# Side-chain changes in a minibinder against a BrnT family toxin

This site on a BrnT family toxin from Oxalobacteraceae posed a mixed chemical problem: hydrophobic side chains lay among acidic and basic groups and exposed backbone. A binder had to cover the nonpolar surface while finding partners for the polar atoms around it.

Target sequence: MQITFDPEKDKLNRRKHGVSLSRAMDFEWEHAVTWLDQRFEYGESRVCALGMIGVRLHFMAFVEKRGVLRIISLRKANVNEERRYAETT

Starting binder, 88 residues: SDINLDFNLELLRALAEKAAKTDSIRKIEHWKDHFEKVLVKVVRVGIEDPEIRRRLIEFLEEQIEKPDLVEEFREIAIKELEALRRAQ

Co-folded model of the target and the binder:
């Protein structure tokens, strides 16, 4: 599975959330919780995920198409997302 | 450190409790893998941070004493507790 992202969106994500989209390469998919976003772009699936990067839980939004993940946003999870993750995994 | 210790301890407890309540070998193995990966990373932080280390030792001592803890989880907890004690 290949990861890609727009450098301009990476700059925006760093400014908004203090996290580079490149950190998606360290995301622990094996224990991630995923779900579909009800909003989706034409011809593409939009997915949300909660998963660990190091010792901190993160929220990620991405589009998956033909085995390539285009990362839209990445940020530290909030307390409600932490609770959800602990309950669901 | 960027650690949220309360969350990590809550997660470790949840994984151990879920494993103790099932007969599914596959689920136990899945939760054990998750538990070990989380615990190893948190312990690395505790080796360098005395307050986090103290809280981790207390947590692991509590877990090891639970009669229903799955044996492989106890073994992992004992191993990591020893590593933390050596760092004191």

All structures, and all gains, losses and ties, were computed rather than measured. Each variant changed the binder and was compared with the template, the best design up to that point.

## Variant 1

Asn8 to Gln with Lys41 to Gly ranked far worse. In helix 1, Gln8 kept the hydrogen bond to the target's Val55 backbone. In helix 2, Gly41 gave up lysine's salt bridge to target Glu28, along with its packing and backbone hydrogen bond at Gly54. Binder Lys37 picked up Glu28, apparently without making up the loss.

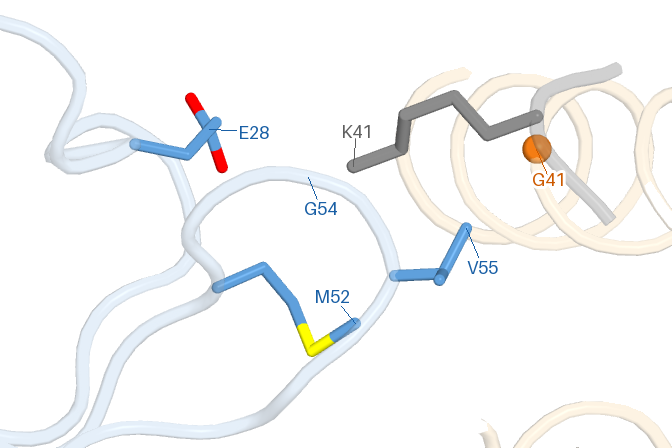
Lys41 to Gly near target Glu28, Gly54 and Val55, with the old side chain gray, the new one orange and target residues blue. Only one of the repeated predictions is pictured each time, with dashes for its possible hydrogen bonds; the text goes by what most predictions agree on, which may be fewer bonds.

## Variant 2

Phe7 to Val with Lys37 to Arg was expected to hurt greatly, and no reliable binding arrangement emerged. In the template, Phe7 of helix 1 rested against target Met52, Leu57, Glu82 and Tyr85, while Lys37 paired with target Glu30. Valine was probably too small for that patch, though arginine may have contributed.

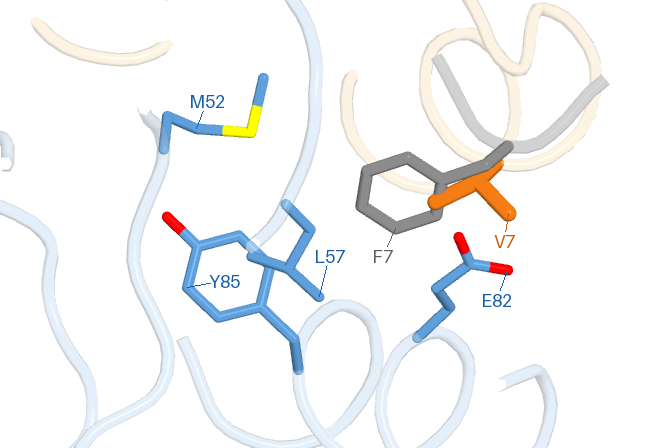
Phe7 to Val beside target Met52, Leu57, Glu82 and Tyr85.

## Variant 3

His34 to Ser with Lys41 to Asn ranked far below the template and could not be placed confidently. His34, in helix 2, had lain against target His31, Tyr85 and Thr89 and hydrogen-bonded to Tyr85. Both replacements were shorter, and asparagine lacked the charge to pair with target Glu28.

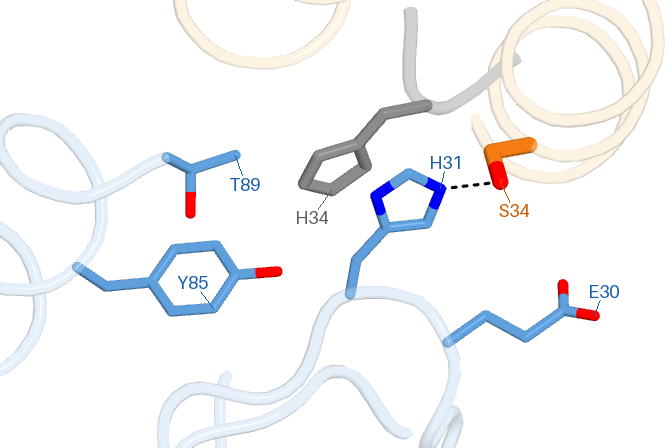
His34 to Ser near target His31, Tyr85 and Thr89.

## Variant 4

Leu15 to Phe with Lys41 to Met was expected to reduce affinity sharply. The complex was too uncertain to read. Leu15, in helix 1, had only grazed target Thr89. Methionine offered roughly lysine's length without its charged tip, a plausible liability beside target Glu28.

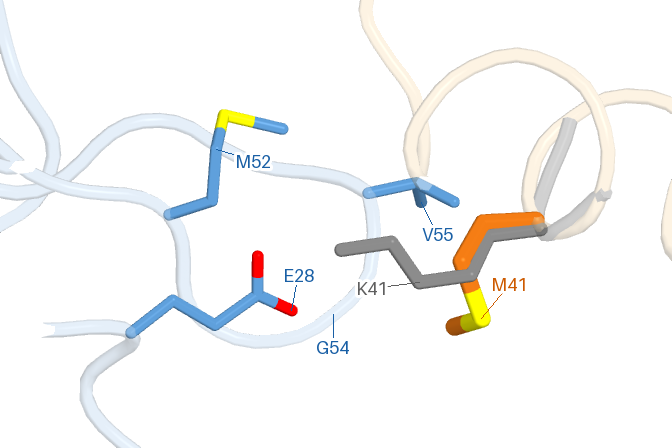
Lys41 to Met near target Glu28 and Gly54, with the variant laid onto the template's pose.

## Variant 5

Lys21 to Arg with Lys41 to Gly ranked worse. Neither residue at position 21 made lasting contact with the target. Gly41 again lost target Glu28 and Gly54, and binder Lys18 again lost its bond to the target's Ala86 backbone. The recurrence pointed toward glycine as the cause.

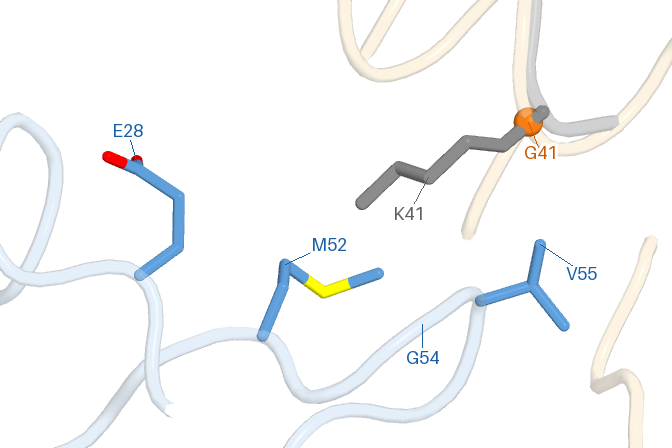
Lys41 to Gly beside target Glu28, Met52, Gly54 and Val55.

## Variant 6

Ile3 to Val with His34 to Lys was expected to hurt badly, leaving no trustworthy complex. Ile3, in the binder's opening loop, had leaned on target Val55. Trimming it may have mattered, as may replacing the ring at 34 with a flexible, charged chain.

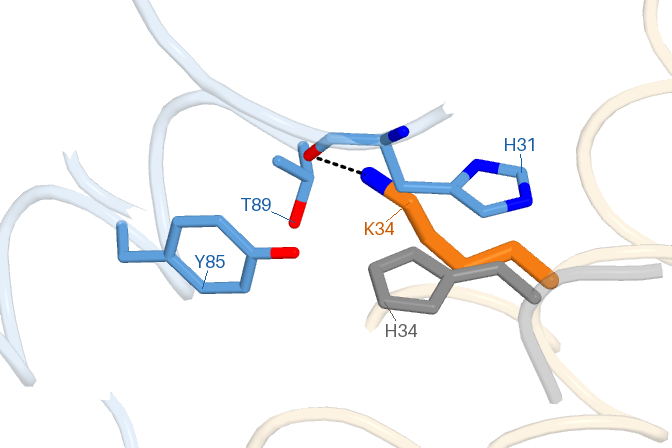
His34 to Lys near target His31, Tyr85 and Thr89.

## Variant 7

Asn8 to Gln with Trp31 to His ranked better and became the template. Gln8 preserved the bond to the target's Val55 backbone. The binder's new His31, in helix 2, only brushed target Thr89, whose backbone tryptophan had hydrogen-bonded. These contacts did not explain the gain, and neither change could be credited alone.

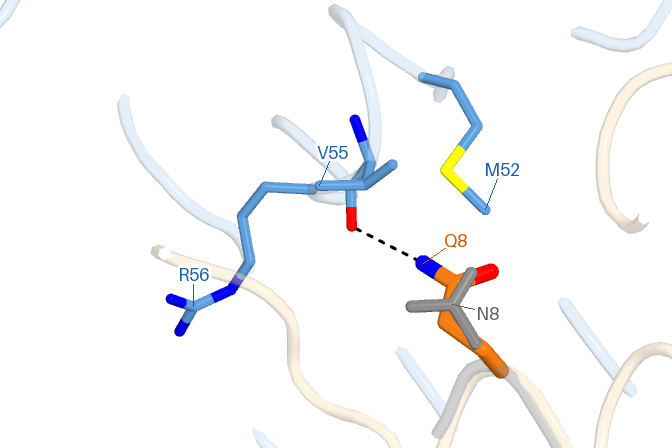
Asn8 to Gln near target Met52, Val55 and Arg56.

## Variant 8

Lys18 to Asp with His34 to Leu ranked far worse. Lys18, in helix 1, had bonded to the backbone of target Ala86, Glu87 and Thr89. Aspartate kept a bond only to Glu87 and brought negative charge close to that acid. Leu34 could not supply histidine's hydrogen bonds. The binder shifted, and its Asp2 lost salt bridges to target Arg56 and Lys76.

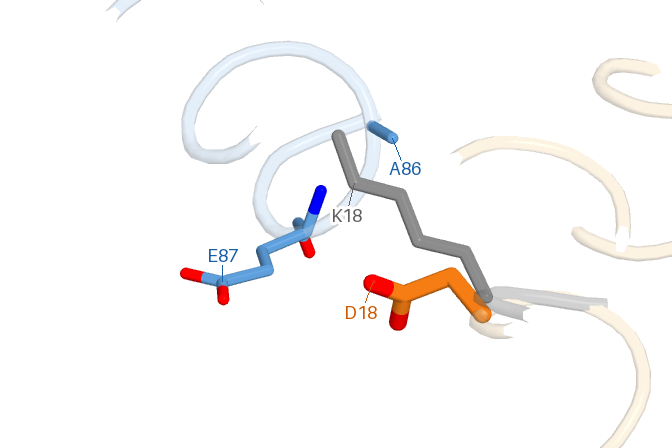
Lys18 to Asp beside target Ala86 and Glu87, with the old binder laid onto the new pose.

## Variant 9

His34 to Gln, made alone, was expected to reduce affinity. Glutamine kept the hydrogen bonds to target Tyr85 and Thr89 but no longer packed against either, retaining only its packing on target His31. This suggested that the flat ring mattered as well as its polar atoms.

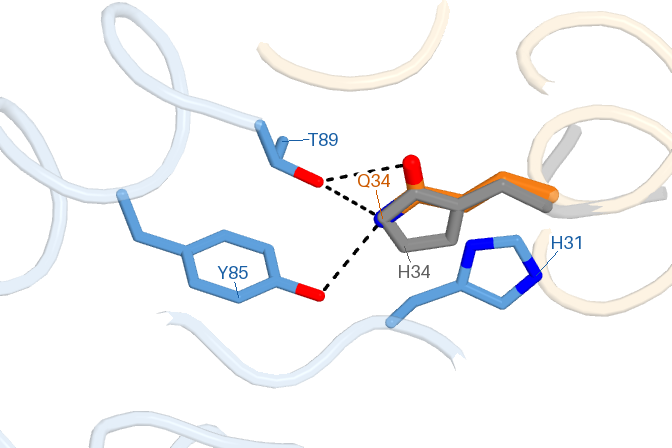
His34 to Gln among target His31, Tyr85 and Thr89.

## Variant 10

Gln8 to Glu with Leu15 to Glu ranked much worse, with no dependable placement on the target. Glutamate cannot donate a hydrogen bond as glutamine can, which may have cost the link to the target's Val55 backbone. Both changes also added negative charge facing an acid-rich site.

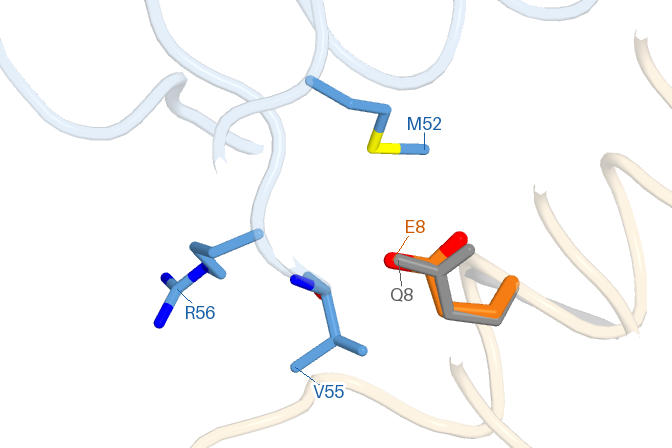
Gln8 to Glu near target Val55 and Arg56, with the variant laid onto the template's pose.

## Variant 11

Glu10 to Tyr with Asp33 to Asn was expected to enhance affinity, and both changes were carried forward. In helix 1, Tyr10 settled against target Ala86, which glutamate had scarcely reached. In helix 2, Asn33 gave up aspartate's hydrogen bond and packing with target His31 but removed a negative charge near target Glu30. Added packing, relieved repulsion or both could have helped.

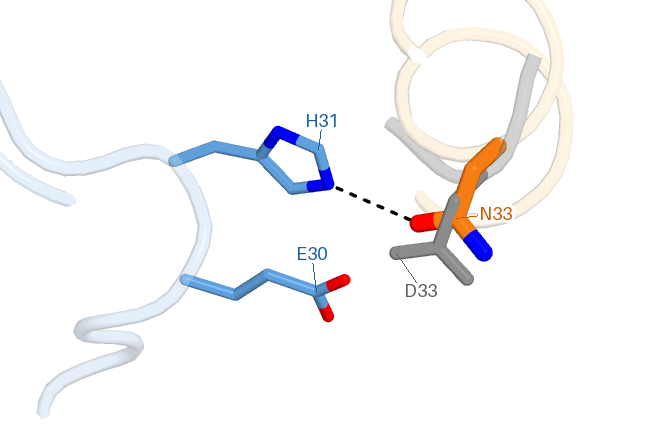
Asp33 to Asn near target Glu30 and His31.

## Variant 12

Glu65 to Ala ranked about level, and the template stayed as it was. This helix 3 position had no persistent target contact with either residue. Binder Phe7 lost its packing on target Tyr85, at no evident cost.

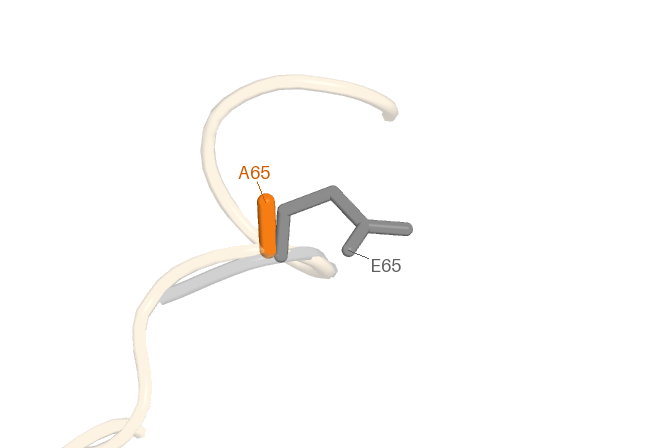
Glu65 to Ala, with no target residue close enough to draw.

## Variant 13

Asn4 to His with His34 to Leu was expected to hurt severely. In the opening loop, His4 reproduced asparagine's packing on target Arg56 and its hydrogen bond to Glu82. Leu34 still touched target His31 and Thr89 but lost both packing and hydrogen bonding with Tyr85, making it the likelier cause.

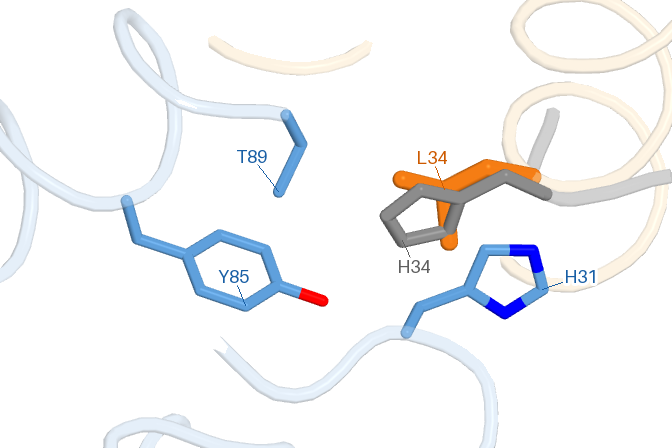
Leu34 in place of histidine, near target His31, Tyr85 and Thr89.

## Variant 14

Ile25 to Pro ranked better and entered the template. Neither residue held a steady contact with the target, so the interface offered no explanation. Proline can suit the start of a helix and may have steadied helix 2.

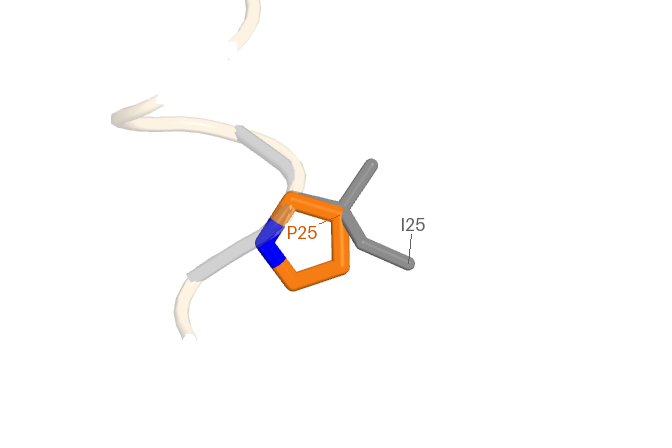
Ile25 to Pro, with no target residue within drawing range.

## Variant 15

With Leu11 to Gly and Lys41 to Leu, the binder ranked far worse and had no convincing docked position. Glycine removed a side chain that had covered target Tyr85 and Ala86, and may have loosened helix 1. Leucine could not replace lysine's salt bridge to target Glu28.

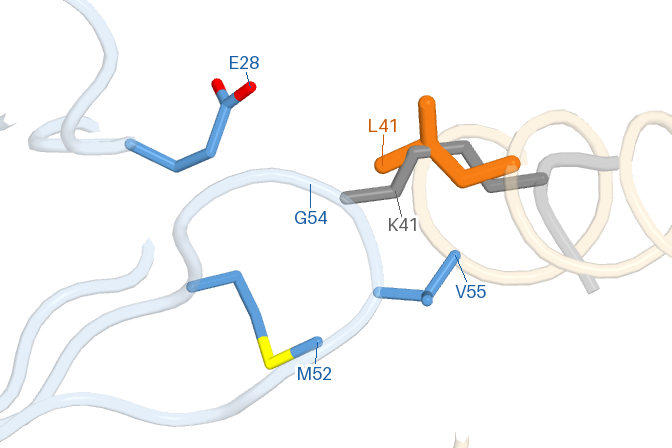
Lys41 to Leu near target Glu28, Gly54 and Val55.

## Variant 16

Gln8 to Val with Lys18 to Phe was expected to hurt. Val8 hardly touched target Val55 and lost the backbone hydrogen bond. Phe18 lay against target Glu87 and Thr89 but forfeited lysine's bonds to the Ala86 and Glu87 backbone. Nonpolar contact seemed a poor exchange for these bonds.

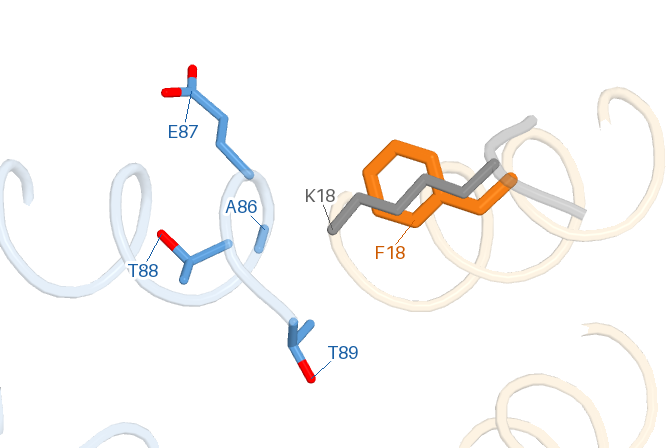
Lys18 to Phe beside target Ala86, Glu87, Thr88 and Thr89.

## The final design

Variant 14 was the best overall, ranking far above the start with a confidently predicted interface. It carried Asn8 to Gln, Glu10 to Tyr, Ile25 to Pro, Trp31 to His and Asp33 to Asn.

Final sequence: SDINLDFQLYLLRALAEKAAKTDSPRKIEHHKNHFEKVLVKVVRVGIEDPEIRRRLIEFLEEQIEKPDLVEEFREIAIKELEALRRAQ

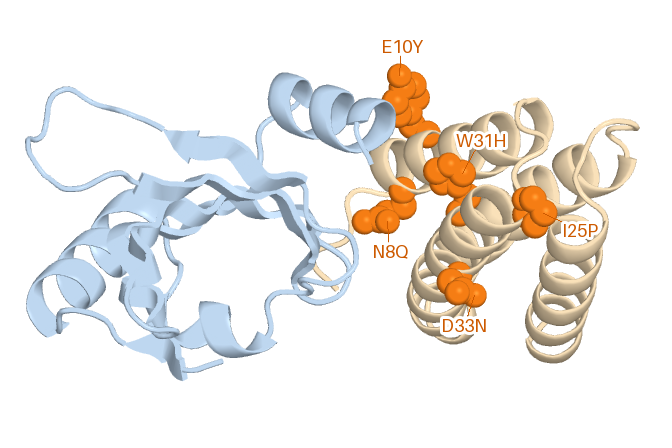
The whole final complex, with the target pale blue, the binder pale orange and side chains that differ from the start as orange spheres.

## What the predictions favored for this target

The predictions favored a large hydrophobic group at binder position 7, over target Met52, Leu57 and Tyr85, with Leu11 and Tyr10 covering target Ala86. Position 34 suited histidine, which combined ring packing with a hydrogen bond to target Tyr85. Every replacement there ranked worse, though only glutamine was tested alone.

Around this core, the favored designs offered hydrogen-bond donors to the target's backbone: an amide at 8 for Val55, Lys18 for Ala86 and Glu87, and Lys41 for Gly54. Lys41 and Lys37 also paired with target Glu28, while Asp2, never varied, paired with target Arg56 and Lys76.

The predictions argued against shrinking the core residues, replacing those donors with nonpolar groups, removing the charge at 41, or placing acids near target Glu30 and Glu87. Most of this evidence came from paired changes, so individual contributions remained inferences.